# An antibody Fv against an AprI/Inh family metalloprotease inhibitor

The starting design is an antibody Fv with a heavy chain (HC) and a light chain (LC), set against an AprI/Inh family metalloprotease inhibitor from Pseudomonadota. All three HC loops meet the target, along with parts of CDR-L1 and CDR-L3.

Target sequence: MASSLVLPSAGSLAGQWVITDKGVSCRVRLETQEMSSANGYALTLLTPCPEQLLPASSVAWRPAPDGIELLAHDGSSTVFFSREGNHYRSDIWNDTGKILKRKAG

Starting design: VH: QVQLQQSGPRLVRPSQTLSLTCAISGDSITASNATWSWIRQSPSRGLEWLGRTYYNDRFWNDYAVSVKSRITVNPDTSRNQFTLQLNSVTPEDTALYYCARAVHLGDIKFFDYWGQGTLVTVSS VL: QSALTQPASVSGSPGQSITISCTGTSSDIGGSNSVTWYQQHPDKAPKVLLYYVNRRPSGVSSRFSGSKSGNTASLTISGLQAEDQADYHCSSSTSNSQAVFGGGTKLTVL

Modelled complex:
């Protein structure tokens, strides 16, 4: 009960994730190493990601109250993933877009 | 029992920086289910969210697009307070400024505690 | 230019019911159940009246109810009383978790 009512910590969000859109996917790691230029944590590509799936400028991330924000080197937002149950969605209001989901064990 | 107490000058000249402080009692600025915002109110714009700070392993900030180039919200854990700095003000920044706590309980979110308000006039 | 559209004013007599509308888009009201109504008396800060479309905090009268259909949320006040004379503001979340507000509605009790 209490854990479902709190903002997800950066430590709990860290780790491996899969980004998927229209059958195309890639894997990333949300690191805990700080990237001071972006005011966030480092983002690592574990597999190649097409530009349409993840802008190449996406090099960092940060926790947001209701989501996960991916960031460029200068801290500008590249993709915002909103929380939707067990996963995150880039265009939650139109029930579409990219899905960000934990890599299954 | 949460109270937000505002302080700061009420008259600011154009091109200068507007600075306000919000002191928190009955809660912590590092509370895990809360974010801390500045909101202003004017007859022409109604209520307008400006920006926030919140703690998740460190402090983070978000700012409204309309003021992003001019705004800074700074937390201070030792004094349990947060400040608004709005640079390069014009008369259009004249407004009643509030600080507020927003609760985040899953997909439930709203501003449940507000400061008393500070009317700031930007005039020569 | 508020993000959400409310009527500038409404009026009613004691005992009547009135409804205040709040219209947005599929990117806020239409896509979110995080719709909040605030009541604001003169010289006072806003106070939460309803949240999550239609939930009442402890201490708020059952005369206040809320609903949402498509891109429009509604606040209904039944059994209008003099103390209900105030400004009413709606709020919603955007897709990136920021708050947007309506322009506010001044309710006059005749």

Numbering is sequential along each chain and follows no antibody scheme. CDR-H2 lies across target Asn39 to Tyr41 and Arg62 to Pro65. CDR-H1 and CDR-H3 reach the target's N-terminal loop, while the LC sits by target Asp66, Ser82 and Trp93.

Every structure and binding effect here is computed, and none is measured. Each mutant is built from the best design so far, the incumbent, and compared with it.

## CDR-L3 and the centre of CDR-H2

LC Thr94 grazes target Trp93. What's the likely effect of LC T94R?

Prediction: Likely a loss in binding. The mutant cannot be placed reliably, so its contacts are unknown. A long, charged side chain may be hard to fit where the compact threonine sits.

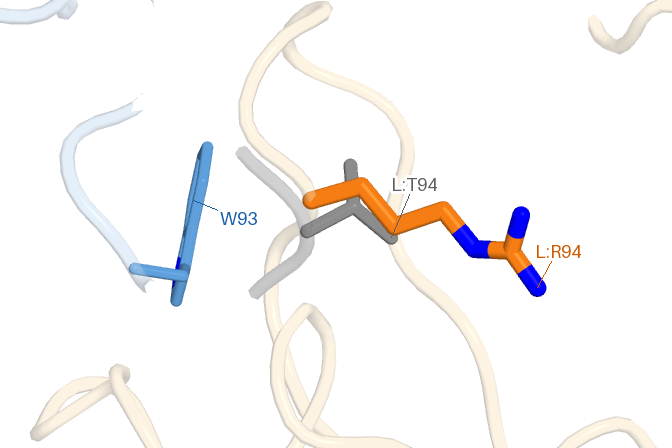
LC T94R beside target Trp93, with the old side chain gray, the new one orange and target residues blue. The close-ups each come from a single predicted structure, whose polar contacts are dashed; the text follows the consensus of the predictions, so the two can differ.

HC Trp60 rests against target Gly40, Tyr41, Arg62 and Pro63. Does HC W60D reduce binding to the target?

Prediction: Yes, it is expected to reduce it sharply. No dependable pose emerges. Aspartate could in principle pair with target Arg62, but a small carboxylate probably cannot replace an indole that covers two stretches of the target at once.

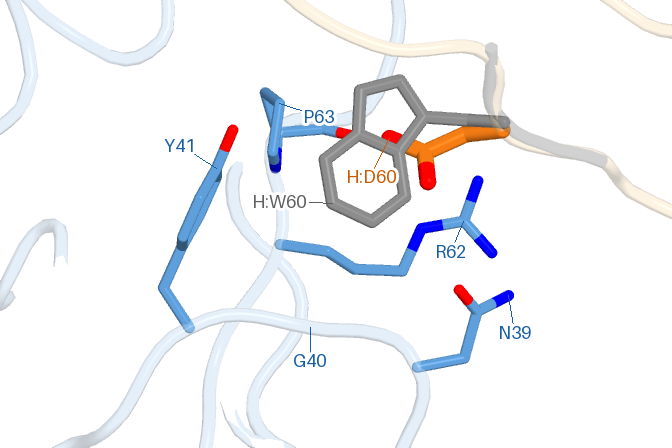
HC W60D with target Asn39, Gly40, Tyr41, Arg62 and Pro63.

## CDR-H1 and the flank of CDR-H2

HC Ala34 makes only glancing contact with target Leu7. Is binding impaired by HC A34V?

Prediction: Not at all; modelled binding is enhanced, and this mutant becomes the incumbent. Valine has no consistent target partner, and HC Ser32 loses its backbone hydrogen bond to target Leu7, so the contacts do not explain the gain. The branched side chain might favour a different shape of CDR-H1.

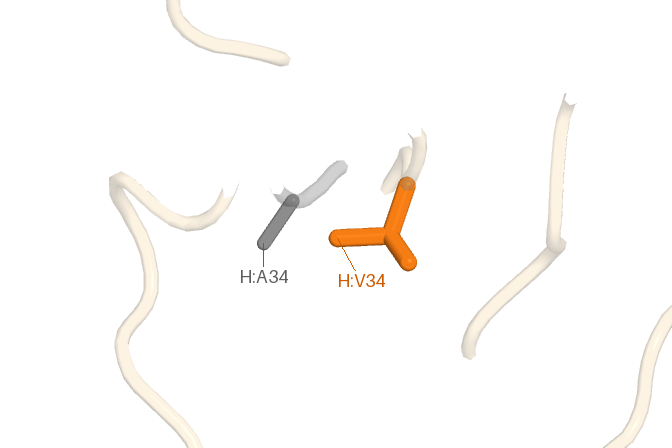
HC A34V, with no target residue close enough to draw.

HC Thr35 leans on target Pro65. How would you characterise the effect of HC T35A on binding?

Prediction: Unfavourable, as computed binding suffers. Alanine keeps no regular contact with the target, and the hydrogen bond from HC Tyr54 to target Arg62 also goes. Threonine's extra bulk is probably needed to reach the proline ring.

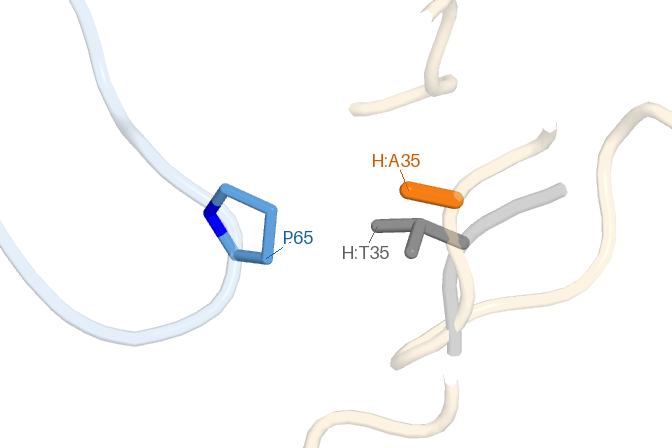
HC T35A beside target Pro65.

HC Arg58 donates a hydrogen bond to target Asn39. What's the likely effect of HC R58H?

Prediction: Likely weaker binding. Histidine bonds to target Tyr41 instead, and contact with target Ser9 passes from HC Asp57 to HC Asn56. Arginine's reach or positive charge may suit this spot better than a short, mostly neutral ring.

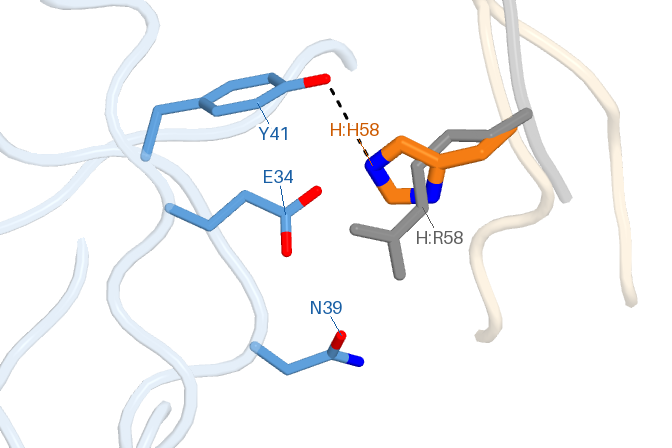
HC R58H among target Glu34, Asn39 and Tyr41.

## CDR-L3 and CDR-L1

LC Asn96 brushes target Phe80. Does LC N96S reduce binding to the target?

Prediction: Yes, a reduction is expected. Serine brushes the same ring, so the contacts offer no clear reason. The asparagine amide may help to shape CDR-L3.

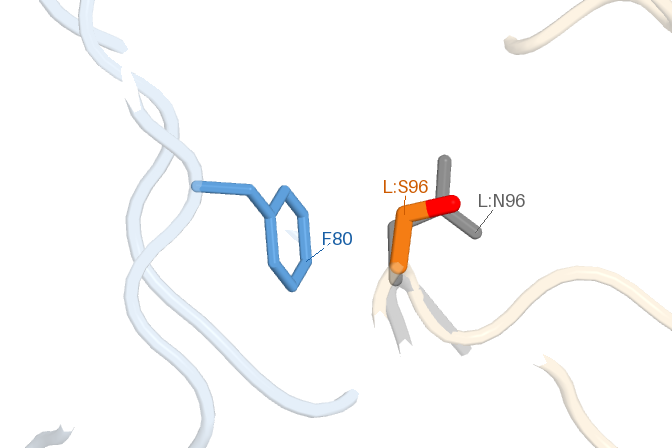
LC N96S next to target Phe80.

Leucine offers a nonpolar replacement for the same asparagine at the edge of target Phe80. Is binding impaired by LC N96L?

Prediction: Yes, modelled binding is impaired. Leucine settles against target Ser77, and HC Tyr54 loses its hydrogen bond to target Arg62. Taken with the serine mutant, this suggests that both the size and the polarity of asparagine matter.

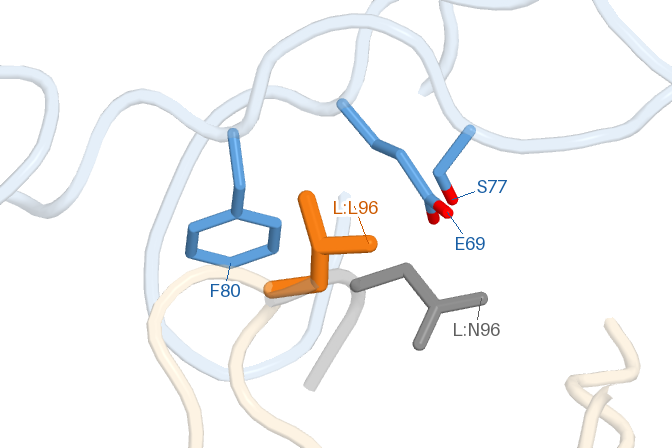
LC N96L with target Glu69, Ser77 and Phe80.

LC Ser97 hydrogen-bonds to target Asp66 and lies against target Phe80. How would you characterise the effect of LC S97I?

Prediction: Unfavourable, with binding expected to suffer. The pose shifts, isoleucine finds no lasting partner, and HC Lys109 no longer rests on target Asp66. Replacing a small hydroxyl group with bulky hydrocarbon beside a carboxylate is the likely cost.

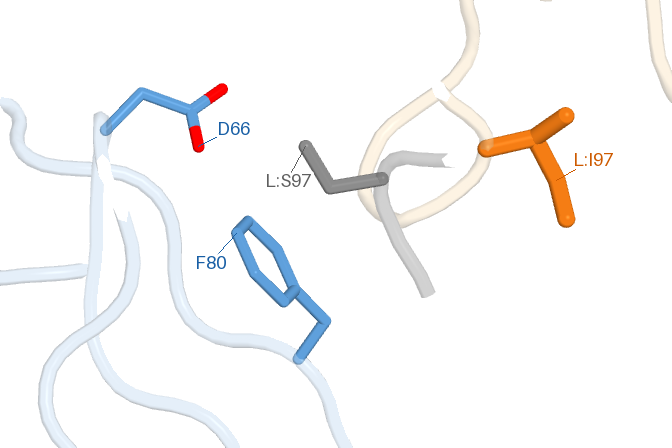
LC S97I near target Asp66 and Phe80.

LC Gly30, in CDR-L1, has no regular contact with the target. What's the likely effect of LC G30Q?

Prediction: Likely a loss in binding. Glutamine also stays clear of the target. Elsewhere HC Asn56, Trp60 and Asp107 gain contacts with target Leu7, Asn39 and Trp93 respectively, which leaves the loss unexplained. The loop may depend on glycine's backbone freedom.

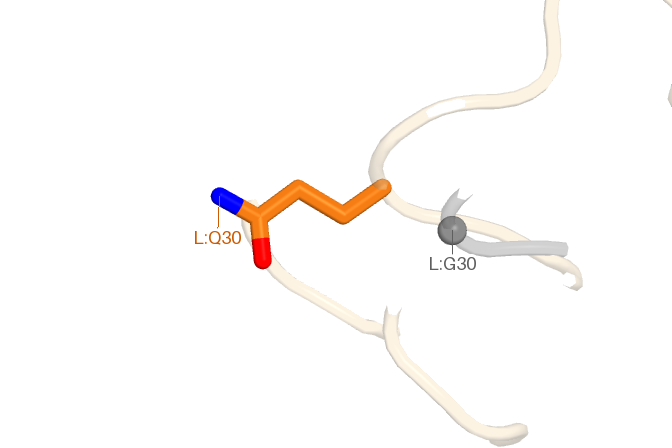
LC G30Q, with no target residue within drawing range.

## CDR-H2 along the target's Asn39 and Pro65 loops

The incumbent still has HC Arg58 hydrogen-bonded to target Asn39. Does HC R58L reduce binding to the target?

Prediction: Yes, computed binding falls steeply. Leucine lies against target Glu34 and Tyr41. HC Asn56 picks up target Ser9 and HC Trp60 picks up target Asn39, while HC Tyr54 loses its bond to target Arg62. Histidine can still hydrogen-bond and costs less, so this position seems to need polarity, perhaps ideally a positive charge near the glutamate.

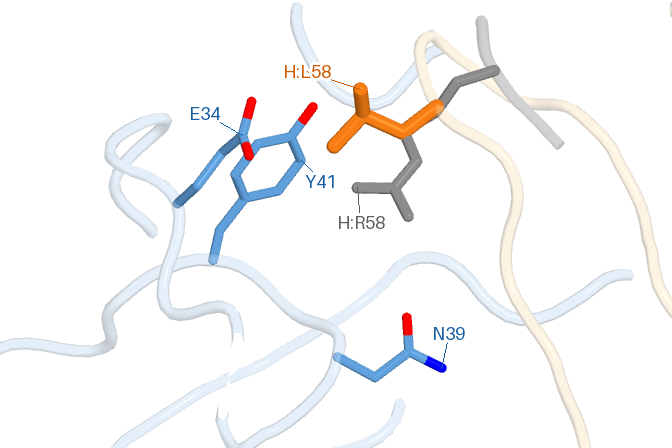
HC R58L among target Glu34, Asn39 and Tyr41.

HC Tyr54 hydrogen-bonds to target Arg62 and the backbone of target Pro63, and rests on target Pro65. Is binding impaired by HC Y54F?

Prediction: Not at all; it is expected to be enhanced, and Y54F joins A34V in the incumbent. Both hydrogen bonds go, and the ring sits against target Ala64 and Pro65. Contact with target Ser9 moves from HC Asp57 to HC Asn56, and HC Lys109 stops leaning on target Asp66. A plain ring plausibly suits this nonpolar patch, where the hydroxyl's bonds may not repay the cost of shedding water.

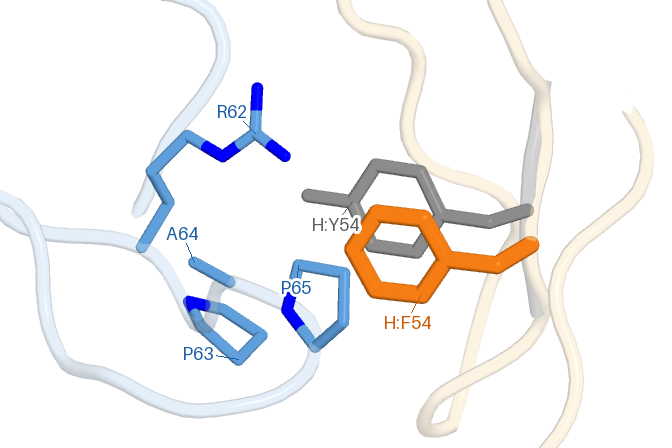
HC Y54F with target Arg62, Pro63, Ala64 and Pro65.

## Around target Phe80 and Tyr41

In the new incumbent, LC Asn96 sits more fully against target Phe80. How would you characterise the effect of LC N96L in this setting?

Prediction: Unfavourable, as modelled binding suffers again. Leucine keeps the contact with the ring, so the contacts alone give no explanation. A loss in both backgrounds suggests a preference for the amide itself.

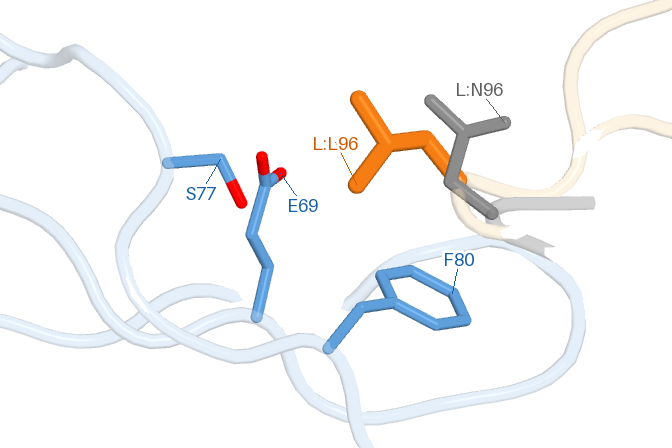
LC N96L beside target Glu69, Ser77 and Phe80.

HC Trp60 still covers target Gly40, Tyr41, Arg62 and Pro63. What's the likely effect of HC W60I?

Prediction: Likely a large loss in binding. As with aspartate, the complex has no trustworthy arrangement. Being hydrophobic is apparently not enough, and the site probably needs the broad, flat face of tryptophan.

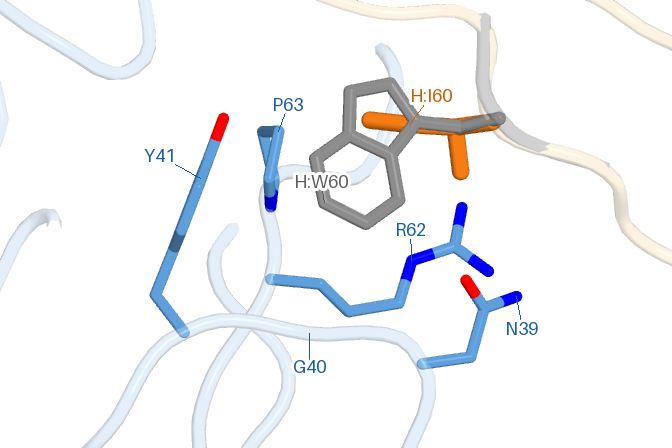
HC W60I with target Asn39, Gly40, Tyr41, Arg62 and Pro63.

## CDR-H3 and CDR-L2

HC Asp107, in CDR-H3, has no persistent partner on the target. Does HC D107G reduce binding?

Prediction: No, it increases computed binding, and D107G is carried into the incumbent. The pose shifts, and the glycine backbone hydrogen-bonds to target Asp66 and Ser82. Removing a carboxylate that would repel target Asp66, while freeing the backbone, probably lets the loop approach.

The change spreads across the interface. HC Asn61 gains a backbone bond to target Asn39, HC Asp57 takes target Ser9 back from HC Asn56, and HC Asn33 leaves target Val6. HC Arg52 comes off target Pro65 and ends up near the like-charged target Arg62.

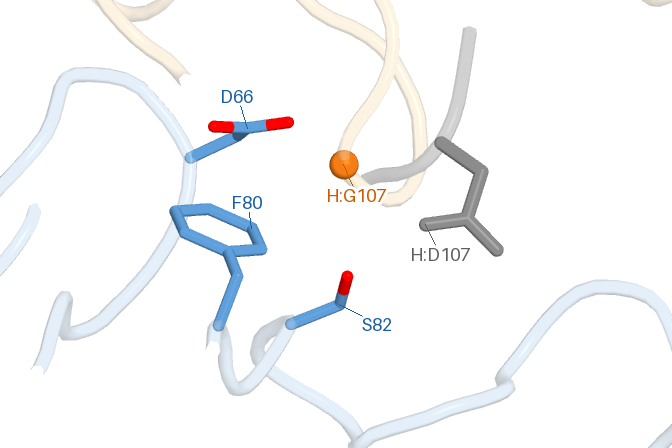
HC D107G near target Asp66, Phe80 and Ser82.

LC Tyr52 now lies against target Trp93. Is binding impaired by LC Y52W?

Prediction: Yes, it is likely impaired. Tryptophan meets the same target residue, so no lost contact accounts for the result. The larger ring may fit the space less well.

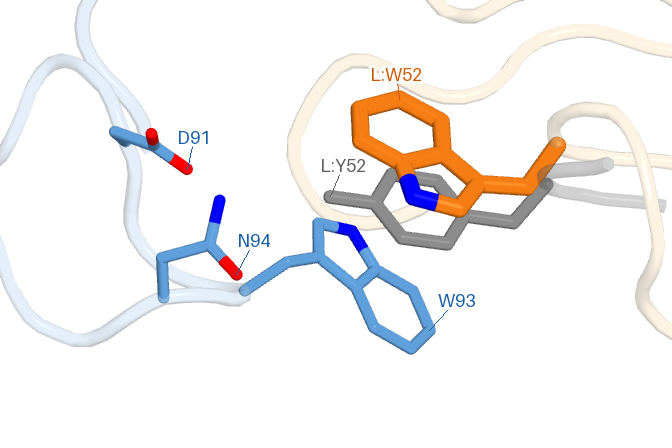
LC Y52W with target Asp91, Trp93 and Asn94.

HC Ile108 also touches target Trp93. How would you characterise the effect of HC I108R?

Prediction: Neutral, with modelled binding essentially unaltered, so the incumbent keeps isoleucine. Arginine lies against target Trp93, while LC Arg55 loses its own contact with that ring. One arginine may simply be standing in for another.

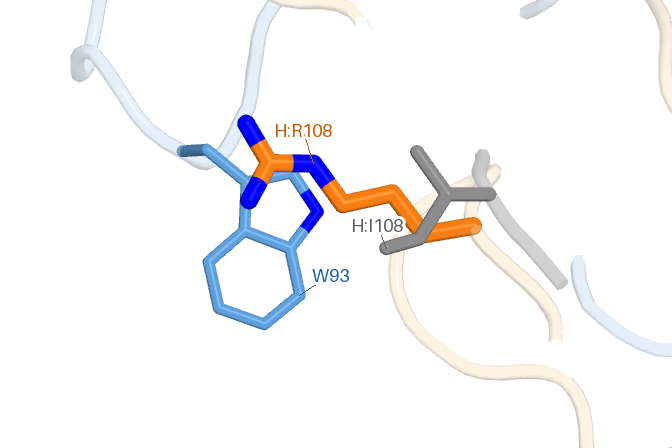
HC I108R beside target Trp93.

## The target's N-terminal stretch

HC Ser32 now only skims target Leu5 and Val6. What's the likely effect of HC S32G?

Prediction: Likely no real change, and serine stays. Glycine makes no consistent contact, which suggests that this light touch contributes little.

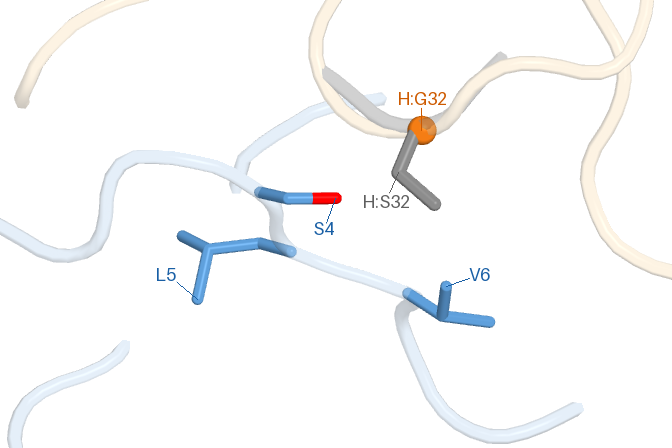
HC S32G near target Ser4, Leu5 and Val6.

HC Asp57 rests against target Ser9. Does HC D57L reduce binding to the target?

Prediction: Yes, it is expected to reduce it. Leucine spreads over target Pro8, Ser9 and Pro63, but hydrogen bonds vanish elsewhere: HC Asp62 to target Asn39, the HC Leu105 backbone to target Asp66, and the HC Gly106 backbone to target Ser82. The extra local packing seems to come at the expense of the wider polar fit.

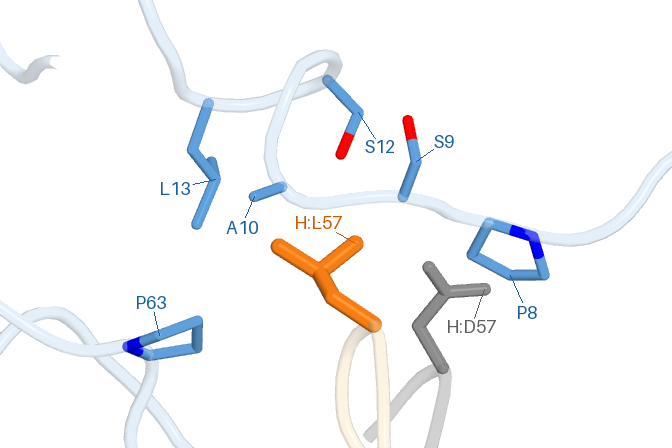
HC D57L with target residues including Pro8, Ser9 and Pro63.

## The whole interface

The best design carries HC A34V, Y54F and D107G with an unchanged LC. Its interface is modelled with confidence, and it is predicted to bind far better than the starting design.

Final design: VH: QVQLQQSGPRLVRPSQTLSLTCAISGDSITASNVTWSWIRQSPSRGLEWLGRTFYNDRFWNDYAVSVKSRITVNPDTSRNQFTLQLNSVTPEDTALYYCARAVHLGGIKFFDYWGQGTLVTVSS VL: QSALTQPASVSGSPGQSITISCTGTSSDIGGSNSVTWYQQHPDKAPKVLLYYVNRRPSGVSSRFSGSKSGNTASLTISGLQAEDQADYHCSSSTSNSQAVFGGGTKLTVL

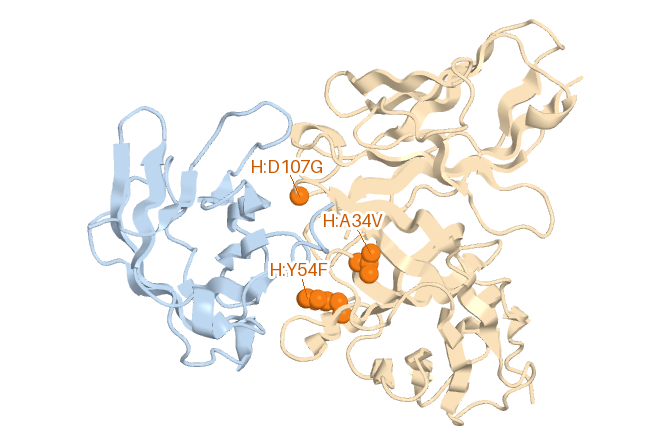
The final complex, with the target pale blue, the binder pale orange and the side chains that differ from the start as orange spheres.

Around target Tyr41 and Arg62 to Pro65, the predictions favour aromatic cover from tryptophan at HC 60 and phenylalanine at HC 54, with threonine at HC 35 also reaching target Pro65. Beside them, they prefer arginine at HC 58 and aspartate at HC 57. Valine is favoured over alanine at HC 34, though no contact shows why.

At target Asp66 and Ser82, they favour hydrogen bonds from the CDR-H3 backbone, with glycine at HC 107. Target Trp93 accepts isoleucine or arginine at HC 108 and is better served by tyrosine than tryptophan at LC 52. Near target Phe80, asparagine at LC 96 and serine at LC 97 are preferred.

The largest predicted losses come from replacing HC Trp60 or putting leucine at HC 58. The predictions also argue against hydrocarbon side chains at HC 57, LC 96 and LC 97, and against longer ones at LC 30 and LC 94, even where a mutant gains contacts.